How can a small helical binder cover a surface that is oily in some places and highly charged in others? This site, on an RGS domain-containing protein from Echinodermata, mixes exposed leucine, methionine and phenylalanine with basic and acidic patches, so a partner must shield the first kind while satisfying the second. All structures and binding outcomes here are predictions drawn from models of the two proteins together, not measurements.

Target: MSSKLVNAMEIKRSETFTKEGTPARDLKDKMRFLRRRHTDSSLRDTNKFNCEKISLLEVEDVRKWGESFENLLRDKNGLEAFRRFLQTEFSDENIEFWLACEDYKKLKSSKLSSRARKIYDDYVTIQAPREVNLDSRTRLETVDNLSAPDEHTFDQAQKRIEALMEKDSYPRFLRSEIYQKLLRESSKKGK

Starting binder, the initial lead: MLSEKEFDELFEEVMGPLREFLDKLLEYAKKRETRAGRRQVAQKMRRYEWDVLRAVESSKLDPESKKKMIERVREVFEKFMRKMNKILEQ

The predicted pose of the binder on its target:
């Protein structure tokens, strides 16, 4: 880089410190974007779900979500409500991993290897961008499975995360305003 | 290069919302039903630290300001991680 280019950069930086594009503004913008990725989208999505979905739900279906975690996971609307709840707790990577594993099992054999690597890189490897909490044995078993991926590559990891959600997140979901409002409002439909 | 005053103002402006989020993570960890759930929140705090440090490194700040910002950010996260570790021990 020529000294002429370096000098121009220094002059522009000094003259535009308080303007858009300055180094300080650049960092502030990056931090705002990062904060939004970690915090804000959940609350907006919850409000939209409550307004548009309530009129379509049957109270019997909403009650079944409270009877077992399996019922919640097998109902598309239950899954969506639970996913929104996990977003309010900053832990939606658990359900996203679970869903990615469900989709993985439906792939053609020729697609399994590439998809398994993506799921591993996104959710399983240490410091993955959406790392889920697996014990050392389950993570090592999953790594071993990657040498010859098949439809069962993630079965143990998926069961572990499902158990975590059932024991930890699911009781809080049932007590949450998200679930309680859906239960109350779906009960009013027959009036 | 940022002056000392400009740096301090930027640091506090960036760190205010960050500290608020870290406090929320501590509260969520306390509410978890299981040790595994609490560890997941701690892992999320560590992931956020990595993302923040990467954002500073990729910013348009001069190299000296980046180094100083990275050091100060690590000090803040170290404080919060100590609090988180106490929660994990319970």
């Amino acid at each position: 880089m020529s000294s002429k280019l370096v000098n121009a950069m220094e002059i522009k930086r000094s003259e535009t410190f308080t303007k858009e594009g300055t180094p300080a503004r650049d960092l502030k913008d990056k931090m705002r974007f990062l904060r939004r990725r970690h915090t804000d989208s959940s609350l907006r999505d919850t409000n939209k779900f409550n307004c548009e979905k309530i009129s379509l739900l049957e109270v019997e279906d909403v009650r079944k979500w409270g009877e077992s975690f399996e019922n919640l996971l097998r109902d598309k609307n239950g899954l969506e409500a639970f996913r929104r709840f996990l977003q309010t707790e900053f832990s939606d990577e658990n359900i996203e991993f679970w869903l990615a594993c469900e989709d993985y099992k439906k792939l053609k054999s020729s697609k399994l290897s590439s998809r398994a690597r993506k799921i591993y890189d996104d959710y399983v490897t240490i410091q993955a961008p959406r790392e889920v909490n697996l014990d050392s044995r389950t993570r090592l078993e999953t790594v071993d499975n990657l040498s010859a991926p098949d439809e069962h590559t993630f079965d143990q990891a998926q069961k572990r995360i499902e158990a975590l959600m059932e024991k930890d997140s699911y009781p809080r979901f049932l007590r949450s305003e998200i679930y309680q409002k859906l239960l109350r409002e779906s009960s009013k439909k027959g009036k | 290069m940022l002056s000392e005053k400009e740096f301090d103002e930027l640091f506090e402006e960036v760190m205010g919302p960050l500290r608020e989020f870290l406090d929320k993570l501590l509260e969520y960890a306390k509410k978890r039903e299981t040790r595994a759930g609490r560890r997941q929140v701690a892992q999320k705090m560590r992931r956020y630290e990595w993302d923040v440090l990467r954002a500073v490194e990729s910013s348009k700040l001069d190299p000296e300001s980046k180094k100083k910002m990275i050091e100060r950010v690590r000090e803040v996260f170290e404080k919060f991680m100590r609090k988180m570790n106490k929660i994990l021990e319970q």

Each candidate mutates the current lead and is compared with it.

## Candidate 1

What happens with histidine in place of Leu25 and aspartate in place of Ser58?

Result: The pair is expected to hurt. Leu25, in the binder's first helix, rests on the target's Phe90, while Ser58 grazes the target's Lys30. Polar histidine may suit that aromatic surface less well, but the candidate has no reliable modelled pose to check. The lead stands.

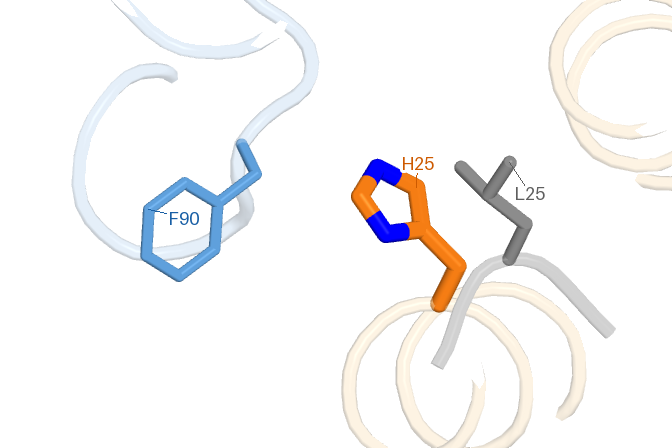
Histidine (orange) in place of Leu25 (gray), beside the target's Phe90 (blue). Each close-up shows one of several predicted models, with close polar atoms joined by dashes; the text follows the consensus of the predictions, so the two can differ.

## Candidate 2

What about glutamate in place of Lys31 and lysine in place of Gln40?

Result: These mutations are predicted to be damaging and are dropped. Lys31 only brushes the target's Arg172, but Gln40, in the second helix, hydrogen-bonds to the target's Glu93 and Asn94. Lysine cannot accept hydrogen bonds as an amide does, which may matter, though the new pose is too uncertain to tell.

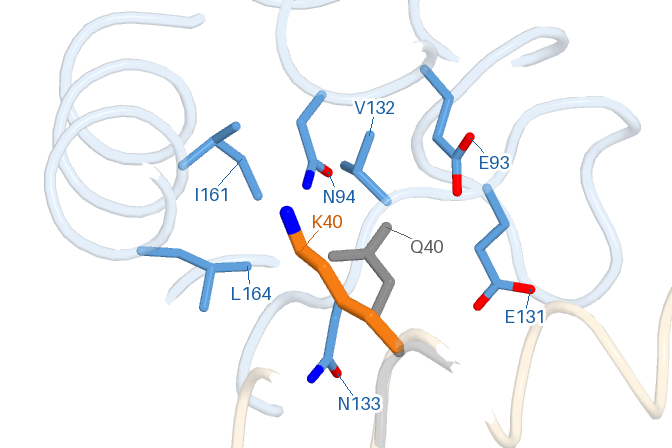
Lysine in place of Gln40, overlaid on the earlier pose, near the target's Glu93, Asn94 and Asn133.

## Candidate 3

How does the binder fare with isoleucine in place of Gln43 and threonine in place of Val52?

Result: This combination is expected to help and becomes the current lead. Gln43 hydrogen-bonds to the target's Glu131; isoleucine gives up that bond but lies against both Glu131 and Asn133. Thr52 keeps valine's contact with the target's Met31. The binder's Thr34 and Arg39 also gain hydrogen bonds to the target's Asp168 and Asn133, respectively, so a closer fit may outweigh the lost bond.

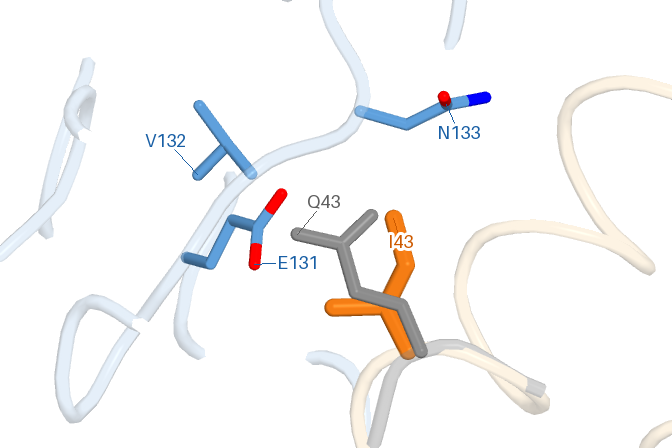
Isoleucine in place of Gln43, with the target's Glu131, Val132 and Asn133.

## Candidate 4

What follows from isoleucine in place of Leu18 and alanine in place of Arg32?

Result: The changes are predicted to be severely damaging and are discarded. From the loop between the first two helices, Arg32 forms salt bridges with the target's Glu89 and Asp168 and hydrogen-bonds to the Glu89 backbone. Alanine holds no lasting contact, making it the likelier cause. Position 18 merely goes from no stable contact to grazing the target's Met31.

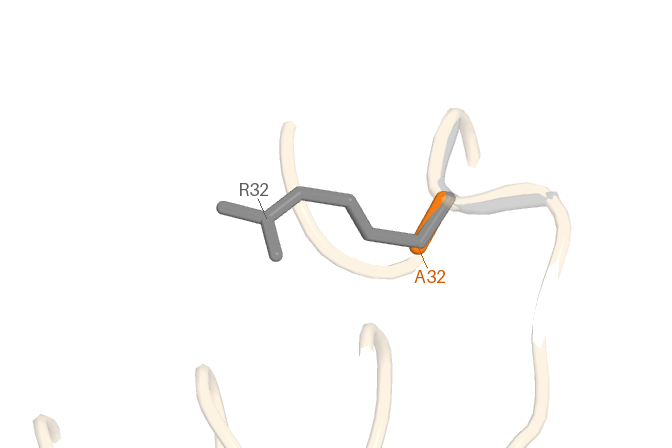
Alanine in place of Arg32, with the old binder overlaid on the new pose and no target residue near enough to draw.

## Candidate 5

What about lysine in place of Arg32 and serine in place of Arg39?

Result: Together they are expected to hurt, so the lead stays. Lysine keeps the salt bridge to the target's Glu89 but loses the backbone hydrogen bond and the bridge to Asp168. Short Ser39 scarcely reaches the target's Asn133, to which arginine hydrogen-bonds. Either loss could be responsible.

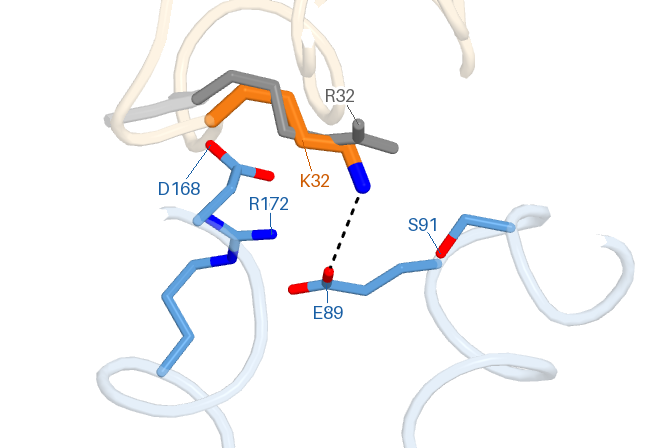
Lysine in place of Arg32, among the target's Glu89, Asp168 and Arg172.

## Candidate 6

What is the effect of threonine in place of Ser3 and glutamate in place of Arg39?

Result: The pair is predicted to be advantageous and is carried forward. Thr3, like serine, only skims the target's Arg13. Glu39 reverses the charge yet still hydrogen-bonds to the target's Asn133, whose amide can partner donors or acceptors. The binder's Glu33 also settles against the target's Asp168 and Arg172, and its Gln40 trades a bond to the Asn133 backbone for one to Asn94. Neither mutation can be credited alone.

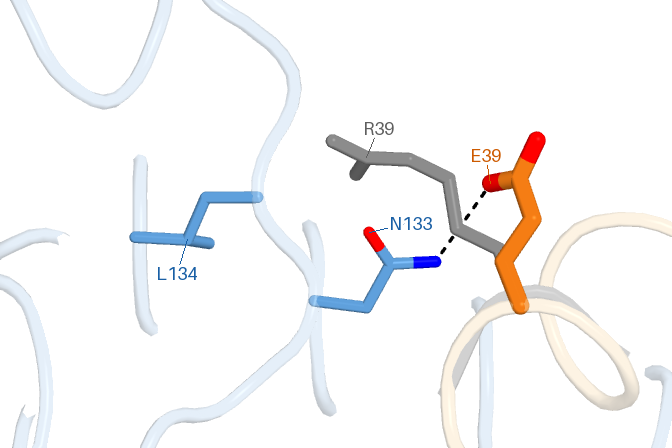
Glutamate in place of Arg39, beside the target's Asn133 and Leu134.

## Candidate 7

What happens with isoleucine in place of Tyr28 and leucine in place of Tyr48?

Result: These mutations are expected to help, giving a new lead. Ile28 loses tyrosine's hydrogen bond to the target's Thr88 backbone but stays against Glu89 and Phe90. Leu48 keeps the target's His38 and releases Leu34. The binder's Lys24 now leans on Phe90. Smaller side chains may let the helices seat better, but the contacts, several of them lost, do not clearly explain the gain.

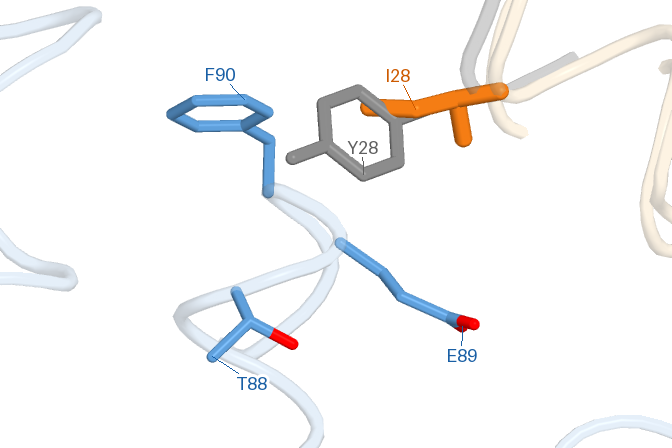
Isoleucine in place of Tyr28, with the target's Thr88, Glu89 and Phe90.

## Candidate 8

What about arginine in place of Lys31 and aspartate in place of Ser65?

Result: They are predicted to be tolerated, with no real gain, and are not kept. Either basic side chain at 31 just brushes the target's Arg172, and position 65, in the third helix, makes no stable contact. Both appear peripheral.

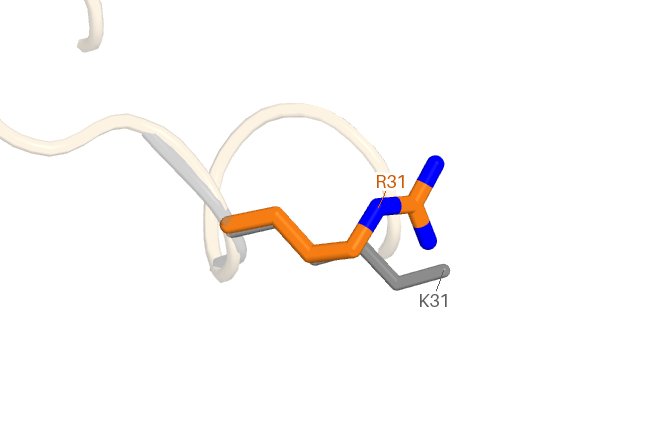
Arginine in place of Lys31, with no target residue close enough to show.

## Candidate 9

How does the binder fare with histidine in place of Phe21 and glutamate in place of Arg74?

Result: The combination is predicted to be damaging and is set aside. Phe21 spans the target's His38, Thr39 and Phe90, whereas the smaller, more polar histidine retains only Phe90. The binder's Glu13, Pro17 and Leu48 lose packing too. Position 74 stays clear of the target, so the ring change is the likelier cause.

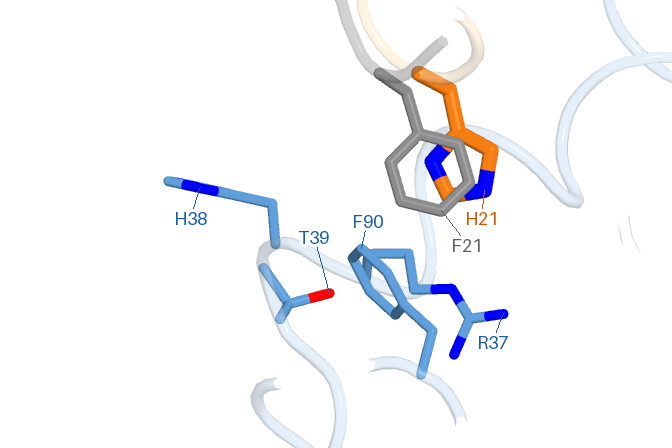
Histidine in place of Phe21, near the target's His38, Thr39 and Phe90.

## Candidate 10

What follows from arginine in place of both Lys24 and Lys31?

Result: Little change is expected, and the lead remains. Arg24 lies on the target's Phe90 as lysine does, plausibly because both have long hydrocarbon stems. Arg31 again only skims the target's Arg172.

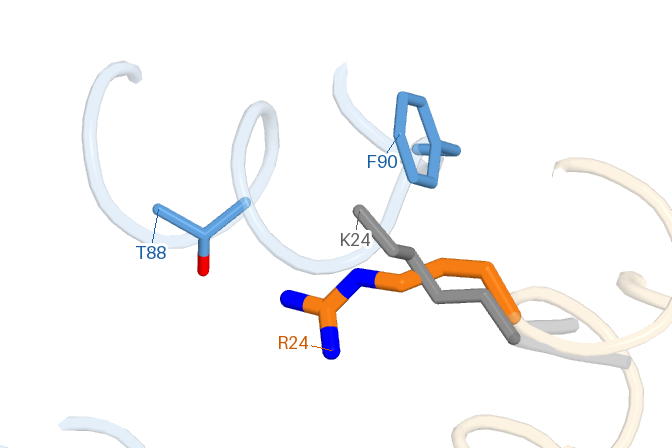
Arginine in place of Lys24, beside the target's Thr88 and Phe90.

## Candidate 11

What about aspartate in place of Glu13 and valine in place of Leu18?

Result: Both shortenings, taken together, are predicted to be tolerated but are not adopted. Asp13 preserves the salt bridge to the target's Lys28. Leu18 now sits against the target's Met31 and Arg35, which valine hardly reaches, suggesting that this packing is dispensable.

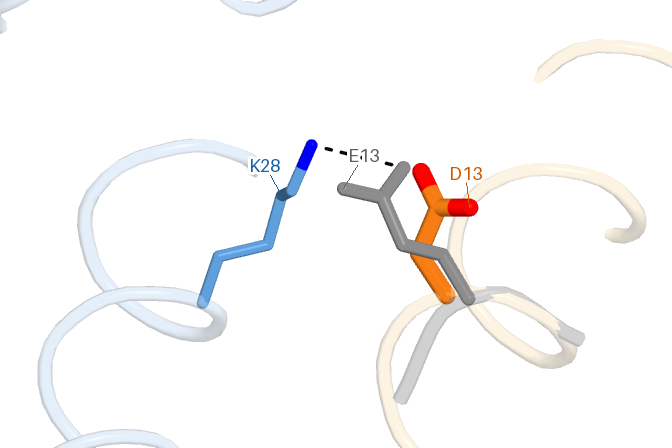
Aspartate in place of Glu13, facing the target's Lys28.

## Candidate 12

What is the effect of glutamine in place of Pro17 and leucine in place of Met69?

Result: The pair is expected to hurt and is dropped. Pro17 rests on the target's Arg35, while glutamine meets Leu34 instead. The binder's Phe21 and Leu48 lose contacts, and its Asp51 loses a salt bridge to the target's Arg37. Proline may shape the first helix to fit here; either residue at 69 only grazes the target's Leu27.

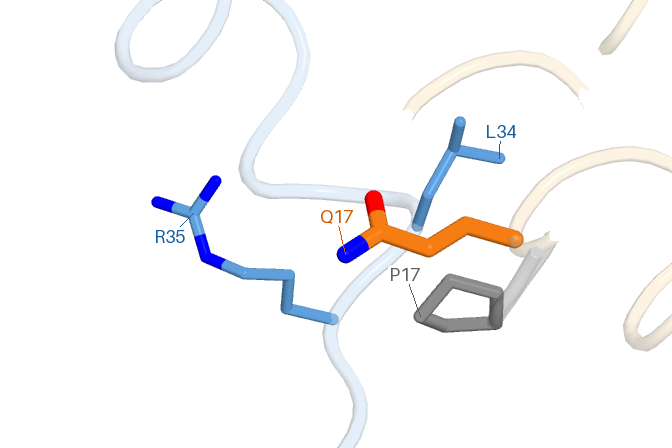
Glutamine in place of Pro17, with the target's Leu34 and Arg35.

## Candidate 13

What happens with tyrosine in place of Arg32 and arginine in place of Lys44?

Result: The predicted effect is neutral, so the lead is unchanged. Tyrosine gives up the bonds to the target's Glu89 but lies against Asp168 and Arg172, removing a like-charge encounter with the latter. The binder's new Arg44 keeps lysine's contacts with the target's Phe90 and Glu93 and adds hydrogen bonds to the His38 and Phe90 backbones. Gains and losses may cancel.

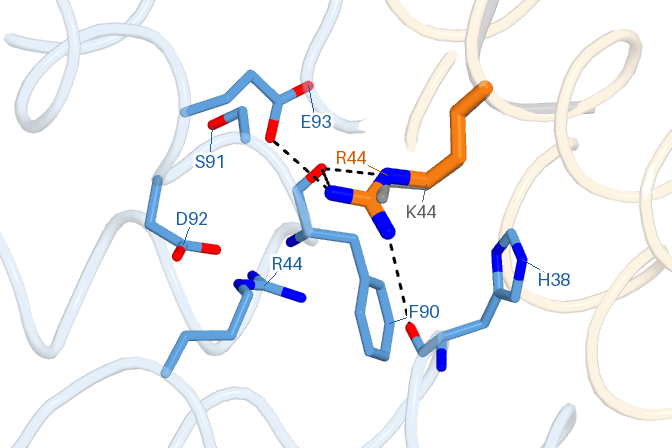
Arginine in place of Lys44, near the target's His38, Phe90 and Glu93.

## Candidate 14

What about tyrosine in place of Arg32 with lysine in place of Gly37?

Result: This pairing is expected to hurt badly and is discarded. Tyr32 loses the bonds to the target's Glu89 and this time finds no lasting replacement. Lys37 also loses glycine's slight contact with the target's Asp168. Its bulk may disturb the neighboring loop, but the arginine at binder position 44 is also absent, so the cause is not isolated.

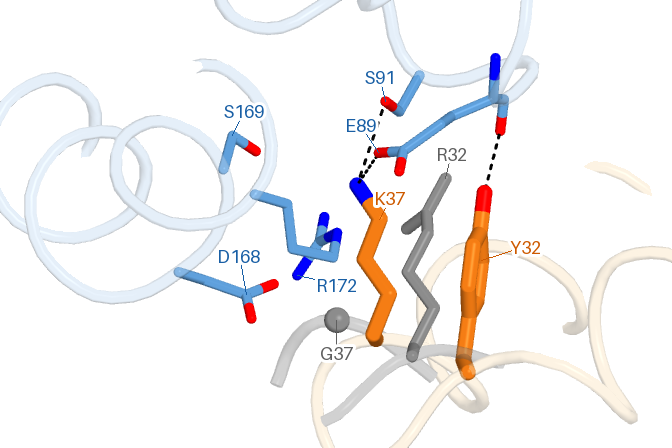
Tyrosine in place of Arg32 and lysine in place of Gly37, near the target's Glu89, Asp168 and Arg172.

## Candidate 15

What follows from phenylalanine in place of Leu2 and arginine in place of Lys60?

Result: These mutations are predicted to be tolerated, without advantage, and are not kept. Phe2 adds the target's Ala24 to an existing contact with Phe17. Arg60 retains the target's Pro23 and Asp26 and adds a hydrogen bond to the Gly21 backbone. The binder's Met1 loses its bond to the target's Arg13, perhaps offsetting these additions.

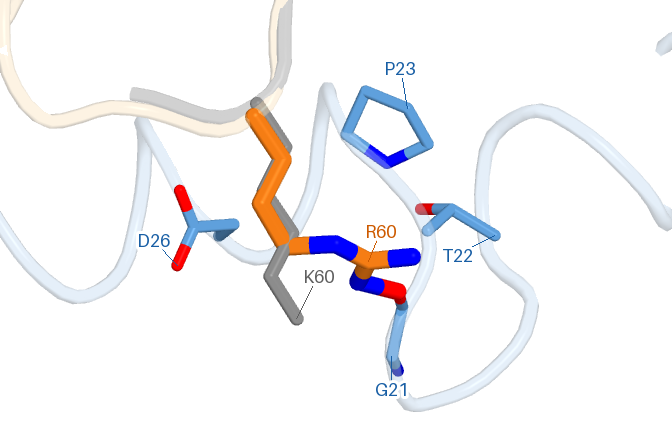
Arginine in place of Lys60, beside the target's Gly21, Pro23 and Asp26.

## What does this target want?

The best design is candidate 7, which includes the mutations of candidates 3 and 6. It has a confidently modelled interface and is predicted to bind far better than the start.

Final binder: MLTEKEFDELFEEVMGPLREFLDKLLEIAKKRETRAGREQVAIKMRRLEWDTLRAVESSKLDPESKKKMIERVREVFEKFMRKMNKILEQ

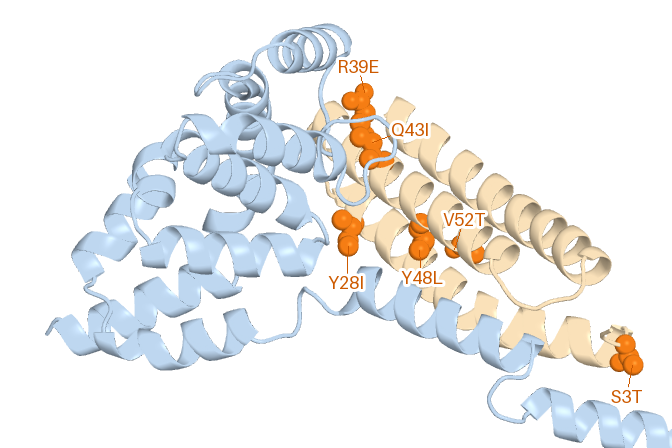
The final complex, with the target pale blue, the binder pale orange and the changed side chains as orange spheres.

The predictions favor hydrophobic cover for the target's His38 and Phe90, supplied by the binder's Phe21, Leu25, Ile28 and Leu48, with Pro17 against the target's Arg35. The binder's Leu10 and Val14, never varied, cover the target's Leu27. Around this core, the models favor an acid at binder position 13 for the target's Lys28, a base at 44 for Glu93 and arginine at 32 for Glu89. The target's Asn94, Glu131 and Asn133 are best met by the binder's Gln40, Ile43 and Glu39.

Changes to avoid, each seen only alongside another mutation, are histidine at 21 or 25, glutamine at 17, alanine or lysine at 32, serine at 39, and lysine at 37 or 40. Extra contacts at the rim bring no predicted benefit.